# Side-chain chemistry at a nanobody interface with lipoyl synthase

A site that combines exposed backbone, hydrophobic side chains and charged groups asks a binder to satisfy hydrogen bonding, shape and electrostatics at once. The radical SAM core domain of lipoyl synthase from Rhodospirillum centenum posed this problem across a surface of strands, loops and a helix, and the binder was a nanobody (VHH).

Target sequence: WKKKHATFMILGAVCTRACAFCNVATGRPDQLDPHEPEKVAEAVAHLKLEHIVVTSVDRDDLEDGGAGHFARTIRAIRAAAPGTTIEVLTPDFMKKKGAVETVVEARPDVFNHNLETAPRLYPTIRPGARYFTSLQLLARVKEIDPSMFTKSGIMVGLGETKEEVFQVMDDLRAADVDFMTIGQYLAPTPKHAKVDRFVTPDEFAGYVTVGRGKGFL

Starting nanobody: QVQLVESGGGMVQPGGSLRLSCAASGFTDGDYLDSWVRRAPGKGPEWVSVINWDGDQTSYADSVEGRFTISRDNAKNTLYLQMNSLKPEDTALYYCARYHEIMEIGDPPYWGQGTQVTVSS

Here is the predicted structure of the unmutated complex.
Amino acid sequence: WKKKHATFMILGAVCTRACAFCNVATGRPDQLDPHEPEKVAEAVAHLKLEHIVVTSVDRDDLEDGGAGHFARTIRAIRAAAPGTTIEVLTPDFMKKKGAVETVVEARPDVFNHNLETAPRLYPTIRPGARYFTSLQLLARVKEIDPSMFTKSGIMVGLGETKEEVFQVMDDLRAADVDFMTIGQYLAPTPKHAKVDRFVTPDEFAGYVTVGRGKGFL
Amino acid sequence: QVQLVESGGGMVQPGGSLRLSCAASGFTDGDYLDSWVRRAPGKGPEWVSVINWDGDQTSYADSVEGRFTISRDNAKNTLYLQMNSLKPEDTALYYCARYHEIMEIGDPPYWGQGTQVTVSS
């Protein structure tokens, strides 16, 4: 958390998926707002933001998964606020043809796509997603532009083992991912996935040590 | 110059109570998890309790469940541990630890220096 940082959610507030951890409404989203990229860019410029994250809900209803809208938003921000660092936090785009390429070609500074959990937990935690699809997306970003910074992350305390976390680290490093986050899962409401346990400070320190040893920045 | 400073330790008879405080300063804005960890003489560290930033999600080690209560006051940037029904086996150096709820690999947990609790037999 830093001054002059902000996160912008584009493509509406209604997600096409129902993840066990997410408190975002699900259903059929509204149509795209064609003026949203310019509105976001204007806000970034007026607030003189130094770093921004552009993210969205899942838009499986769109032919390109929302990739074009991401790209237009990146370009609009770049034009209006050329000194601002742009991170995108994307959905997996459901392997839609050309989606990842479209976003990378708009040249964000950091391409972030979270794995969210260990592969064993995917059917329960992220039933609408596949672990290897998300991992392949991150690898594809590096194939398109080897110089682009990539980032991913997981939540812990959902029932994963320490060894499963280490395997996720290895998988991300094999995809040449530069940055990783590890967050404690906190249930948004009682009806979301249960917190299996709180990961201790010593265990988090251990994850830092192992992650640095595996080459995360 | 982030800092965590524990206080409130001391000597108490079995069955007594103490309240520990941990004053945090210099931390950037963000959502933190705060924990109490203790180290008894001749033993390794033992996790005691944790609380999330909002204060509505807590957890306790089995050895202290029902006797200890963790709380926080974000306006004072202070973490507390209310310890009741103290036993000789609670004798330890008590540390607070703080880390971001979403931790980057390059940003390890922060630790205080500890405050001594002694429960005389």
């Amino acid at each position: 958390w830093k001054k002059k940082h902000a996160t912008f959610m584009i493509l509406g507030a209604v997600c096409t998926r129902a993840c066990a951890f997410c408190n975002v409404a699900t259903g059929r989203p509204d149509q795209l707002d064609p003026h949203e990229p310019e509105k976001v860019a204007e806000a970034v410029a007026h607030l003189k933001l130094e770093h921004i994250v552009v993210t969205s809900v899942d838009r499986d209803d769109l032919e390109d998964g929302g990739a074009g809208h991401f790209a237009r938003t990146i370009r609009a921000i770049r034009a209006a606020a050329p000194g601002t660092t742009i991170e995108v936090l994307t959905p997996d785009f459901m392997k839609k043809k050309g989606a990842v390429e479209t976003v990378v070609e708009a040249r964000p500074d950091v391409f972030n796509h979270n794995l969210e959990t260990a592969p064993r937990l995917y059917p329960t935690i992220r039933p609408g997603a596949r672990y290897f699809t998300s991992l392949q997306l991150l690898a594809r970003v590096k194939e398109i532009d080897p110089s682009m910074f990539t980032k991913s992350g997981i939540m812990v305390g959902l029932g994963e083992t320490k060894e499963e976390v280490f395997q996720v680290m290895d998988d991300l490093r094999a995809a040449d991912v530069d940055f990783m986050t590890i967050g404690q899962y906190l249930a948004p409401t009682p009806k979301h996935a249960k917190v299996d346990r709180f990961v201790t400070p010593d265990e988090f320190a251990g994850y830092v040590t192992v992650g640095r040893g595996k080459g995360f920045l | 110059q982030v800092q965590l400073v524990e206080s409130g330790g001391g000597m108490v008879q079995p069955g007594g109570s103490l309240r520990l405080s941990c004053a945090a300063s210099g931390f950037t804005d963000g959502d933190y998890l705060d924990s109490w960890v203790r180290r008894a003489p001749g033993k390794g560290p033992e996790w005691v309790s944790v609380i999330n930033w909002d204060g509505d999600q807590t957890s306790y080690a089995d050895s202290v469940e029902g006797r200890f209560t963790i709380s926080r006051d974000n306006a004072k940037n202070t973490l507390y541990l209310q310890m009741n029904s103290l036993k000789p086996e609670d004798t330890a150096l008590y540390y607070c630890a703080r880390y971001h709820e979403i931790m980057e690999i390059g940003d390890p947990p922060y630790w205080g220096q500890g405050t001594q609790v002694t429960v005389s037999s």

All structures and binding outcomes here came from computation, not experiment. Residues are numbered sequentially along each chain, without an antibody scheme. Each design was made from, and compared with, the baseline, meaning the best design up to that point.

## CDR3 along the target's helix and strands

The first change, P109Q, replaced a CDR3 proline that rested against A205 in the target's helix. The design was predicted to bind more weakly. It could not be placed reliably on the target, but a flexible, polar glutamine may have been a poor substitute for a ring that both stiffened the loop and covered a methyl group.

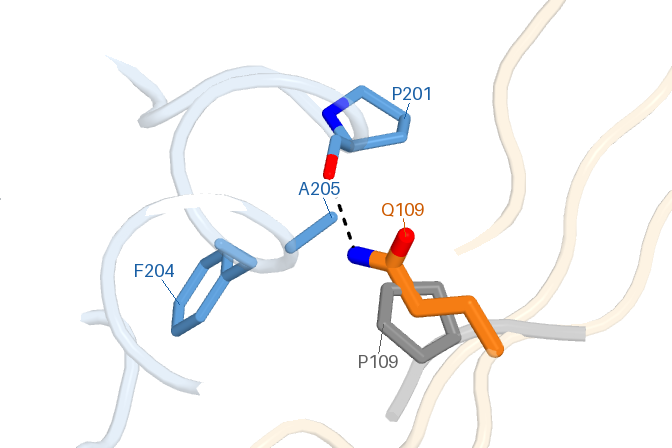
P109Q beside target P201, F204 and A205, with the old side chain in gray, the new one in orange and target residues in blue. Dashes in these pictures mark polar contacts in a single prediction; only those that persist from model to model count as bonds in the text.

M103L altered a residue that paired its backbone with target I182 and laid its side chain on F204 and V208. This change was predicted to diminish binding. No dependable pose emerged; leucine is similarly hydrophobic, so the difficulty perhaps lay in its particular shape.

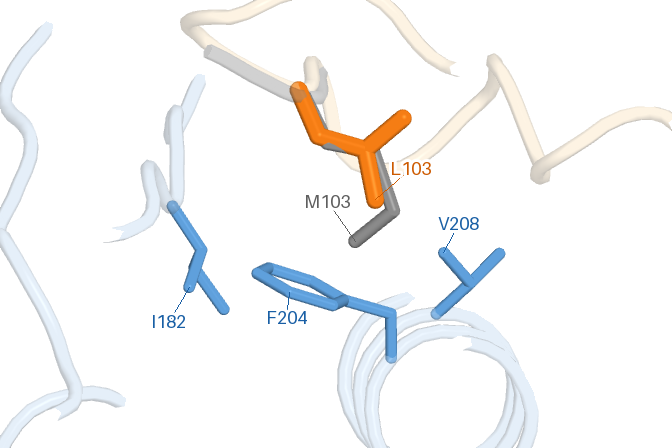
M103L with target I182, F204 and V208.

A97P, E104R and P109E came together. In the baseline, binder A97 touched target P201, E104 formed a salt bridge with target K151 and contacted T181, and P109 met target A205. The design was far inferior by the score, and its placement was uncertain. Arginine facing a lysine was a plausible cause, although the other changes could also have contributed.

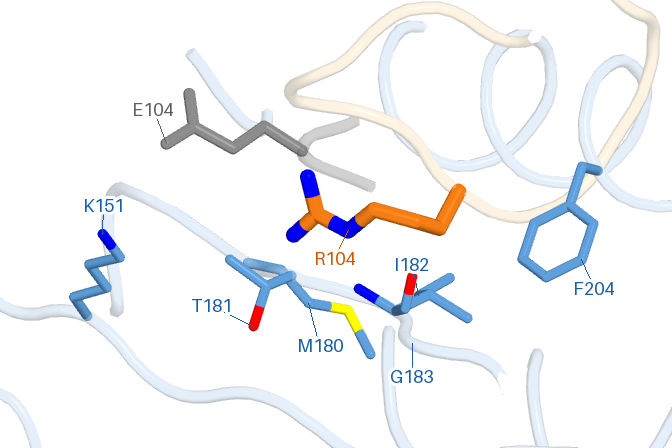
E104R laid onto the baseline's pose, near target K151, M180 and T181.

P108E put a carboxylate in place of a proline that leaned on target V208. The modelled interface improved, and this design became the baseline. E108 formed a salt bridge with R212 on the target's helix. That pairing apparently outweighed the loss of binder Y99's hydrogen bond to the target V199 backbone, and of the contacts that binder M103 and I105 had made with V208.

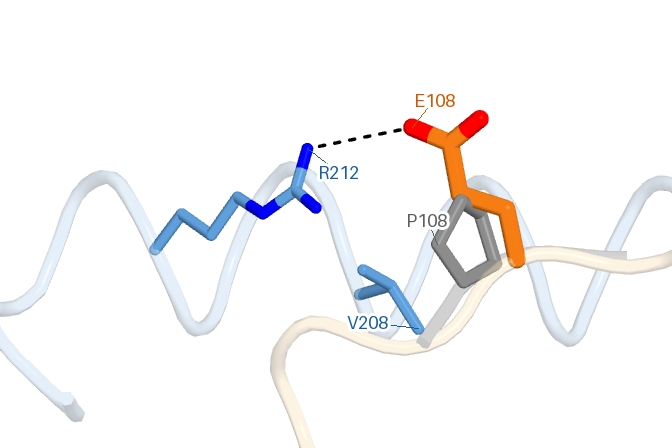
P108E with target V208 and R212.

## CDR2 and the flanks of CDR3

The next design introduced aromatic rings through Q57Y, I105F and G106Y. Binder Q57 had touched target L186 and hydrogen-bonded to the A187 backbone. I105 had paired with the target M180 backbone while nestling among M180, I182, G211, R212 and F216, and the backbone of G106 had bonded to R212. Predicted binding was much weaker. With no reliable pose to inspect, crowding by the larger side chains remained a conjecture.

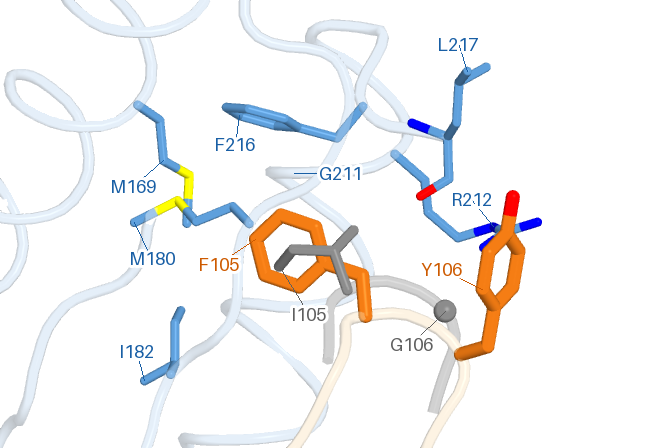
I105F and G106Y amid target M180, I182, G211, R212 and F216.

Q57L and E108W replaced, respectively, the amide bonded to target A187 and the carboxylate paired with target R212. Together they were predicted to diminish binding sharply. The new contacts could not be established, but neither side chain had the chemistry to reproduce its predecessor's polar interaction.

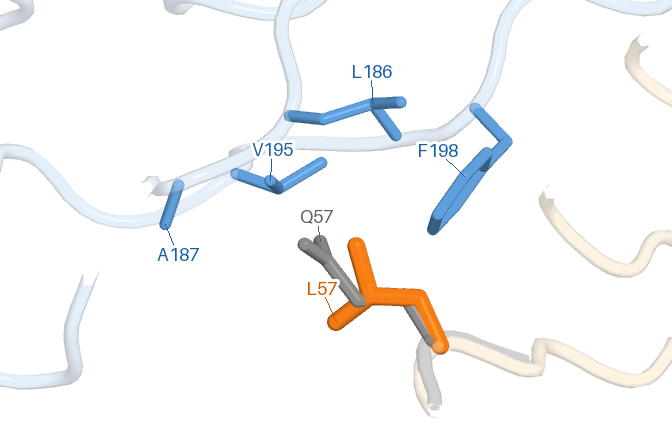
Q57L laid onto the baseline's pose, near target L186, A187 and F198.

In N52I, E104W and P109H, the original residues had contacted target L186, K151, and P201 with A205, in that order. By the score this design was far inferior, and it had no well-defined pose. Tryptophan could not preserve the salt bridge to K151, one possible cost alongside the removal of the proline.

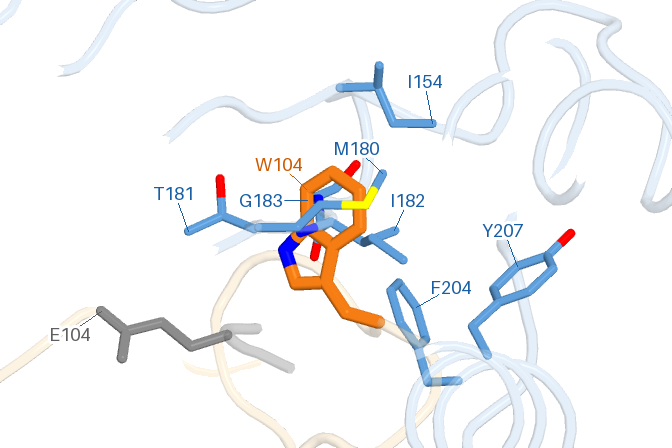
E104W laid onto the baseline's pose, near target M180, T181, I182 and F204.

S59N, G106L and P109L changed a serine lying on target F198, the glycine bonded to target R212 and the proline against target P201 and A205. The nanobody was predicted to bind much more weakly. Its position was unresolved, but glycine and proline have unusual backbone preferences, and replacing both with leucine may have reshaped CDR3. The baseline still carried P108E alone.

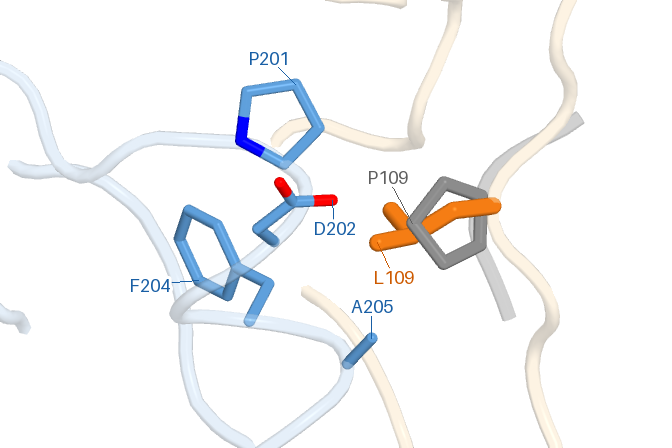
P109L with target P201, D202, F204 and A205.

## The paired backbones and the surface around target F204

E101Q and M103I altered residues whose backbones paired with target Q184 and I182, and which also touched L186 and F204, respectively. The combination was predicted to boost binding and was carried forward. Both backbone pairings survived. Q101 added packing against Q184 and a further hydrogen bond to its backbone, while I103 contacted I182, F204 and V208. Elsewhere, binder V37 reached target P201 and binder N52 drew back from L186. The amide's ability to donate a hydrogen bond or isoleucine's preference for strands may have helped, but their effects were not separated.

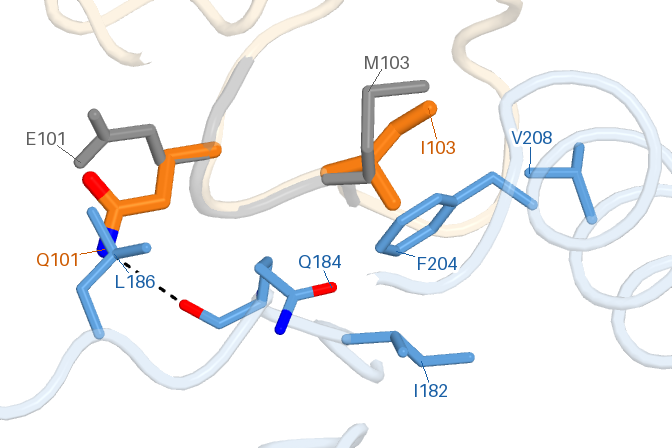
M103I and E101Q with target I182, Q184, L186, F204 and V208.

A97D and Y99L replaced residues that both rested on target P201, with the tyrosine also reaching F204. The modelled interface deteriorated markedly. D97 still touched P201, but L99 kept only F204; binder V37 and P109 also lost P201, and I103 lost target V208. Contacts gained by binder N52, I105 and G106, with target L186, V208 and R212 respectively, did not compensate. A charge beside the nonpolar proline, combined with thinner packing around it, was the likely burden.

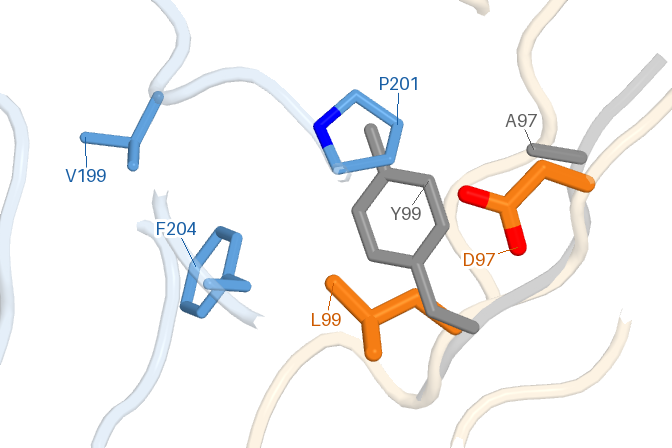
Y99L and A97D with target V199, P201 and F204.

D29F and H100K changed positions with no persistent target contact, while I103M, in the same design, restored methionine where isoleucine had touched target I182, F204 and V208. The result was superior by the score and became the baseline. Neither F29 nor K100 engaged the target steadily, and M103 kept only the backbone bond to I182 and the packing on F204. The contacts did not explain the gain.

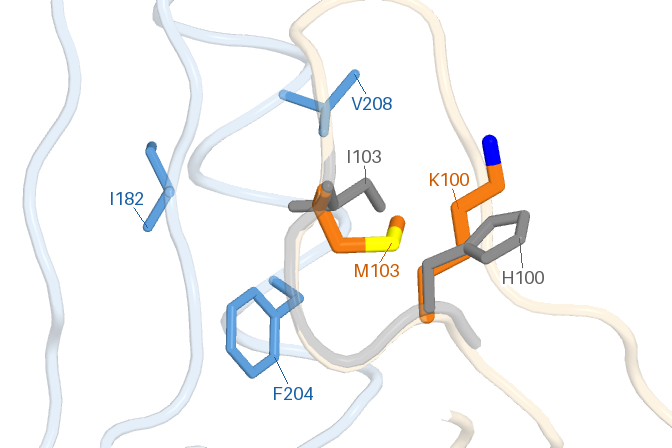
I103M and H100K with target I182, F204 and V208.

L33K, N52I and M103H affected a CDR1 leucine against target Q184, an asparagine grazing target L186 and the methionine on target F204. Much weaker binding was predicted, with no trustworthy pose. Placing lysine and histidine where nonpolar side chains had packed may have carried a desolvation cost, though N52I could not be excluded.

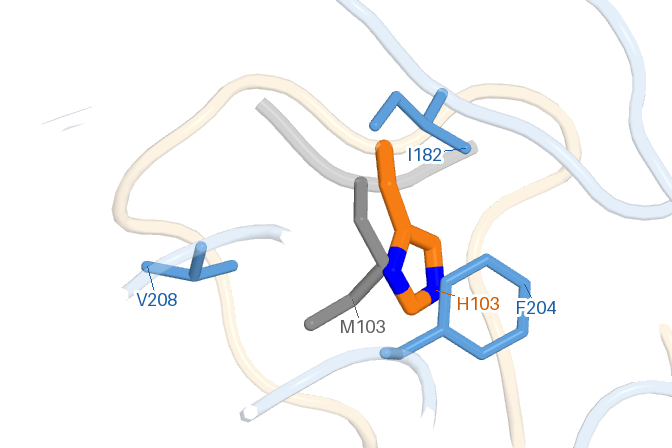
M103H with target I182, F204 and V208.

## Charged and aromatic contacts of CDR3

S59H and E104R replaced the serine on target F198 and the glutamate paired with target K151. The modelled interface deteriorated. H59 maintained the contact with F198, whereas R104 made no salt bridge and only brushed target M180, T181 and V208. Charge reversal was therefore the likelier cause, although it was not tested alone.

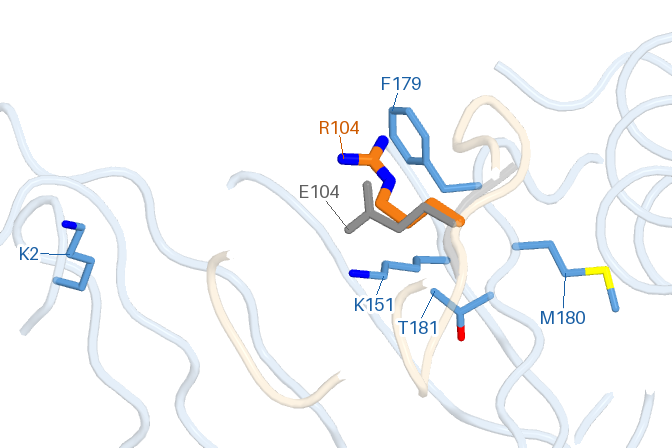
E104R with target K151, M180 and T181.

Y99S removed the aromatic ring that spanned target P201 and F204. This single change was predicted to diminish binding greatly. S99 made no lasting contact, binder P45 lost its contact with target D202, and the salt bridge from E108 to target R212 disappeared. The tyrosine thus seemed both to cover a hydrophobic patch and to help seat the rest of the binder.

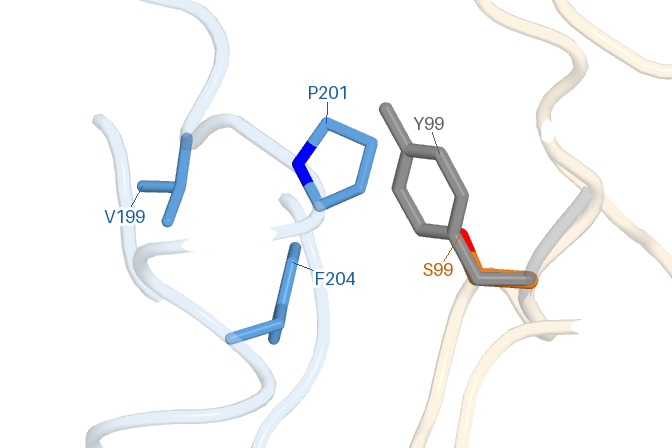
Y99S with target V199, P201 and F204.

K100P, M103I and E108G changed a lysine without a steady partner, the methionine on target F204 and the glutamate paired with target R212. The design proved far inferior by the score. P100 made no stable contact, I103 kept its backbone bond and packed against target I182 and F204, and binder I105 gained contact with I182. G108, however, merely skimmed target V208. Because isoleucine at 103 had appeared in an earlier baseline, the lost salt bridge or an altered loop backbone was the more plausible explanation.

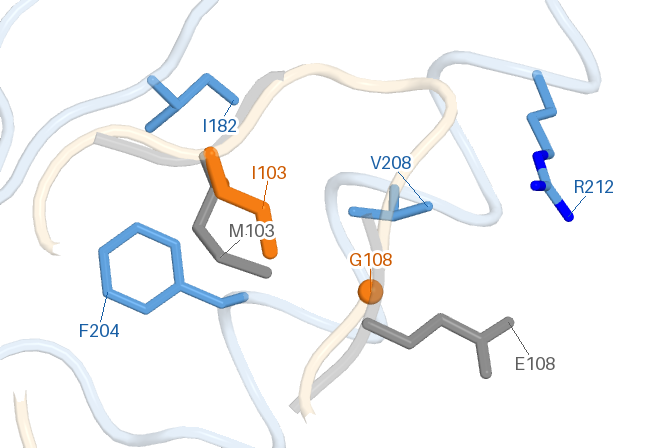
M103I and E108G with target I182, F204, V208 and R212.

## The interface as a whole

The best design carried D29F, H100K, E101Q and P108E, with position 103 returned to methionine. It was predicted to bind far more tightly than the starting nanobody, and its interface was modelled with confidence.

Final nanobody: QVQLVESGGGMVQPGGSLRLSCAASGFTFGDYLDSWVRRAPGKGPEWVSVINWDGDQTSYADSVEGRFTISRDNAKNTLYLQMNSLKPEDTALYYCARYKQIMEIGDEPYWGQGTQVTVSS

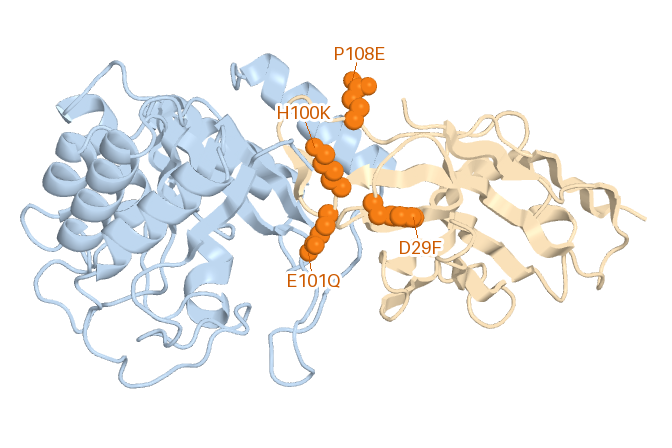
The final complex, with the target in pale blue, the binder in pale orange and side chains that differ from the start as orange spheres.

The predictions favored a CDR3 that paired its backbone at 101, 103 and 105 with target Q184, I182 and M180, and that offered glutamates at 104 and 108 to target K151 and R212. Glutamine suited 101, and isoleucine at 105 occupied the surface around target M180 and F216. Methionine and isoleucine at 103 both appeared in improved designs, whereas leucine was disfavored. Around target P201 and F204, the preferred arrangement had tyrosine at 99, proline at 109 and a small, nonpolar alanine at 97, supported by framework V37 and W111. CDR2 covered target L186 and F198.

The clearest things to avoid, on the evidence of single changes, were shrinking Y99 to serine and exchanging P109 for glutamine. Combined changes also argued, less directly, against removing the glutamate at 104 or 108, placing charge at 33 or 97, and adding bulk at 105 and 106.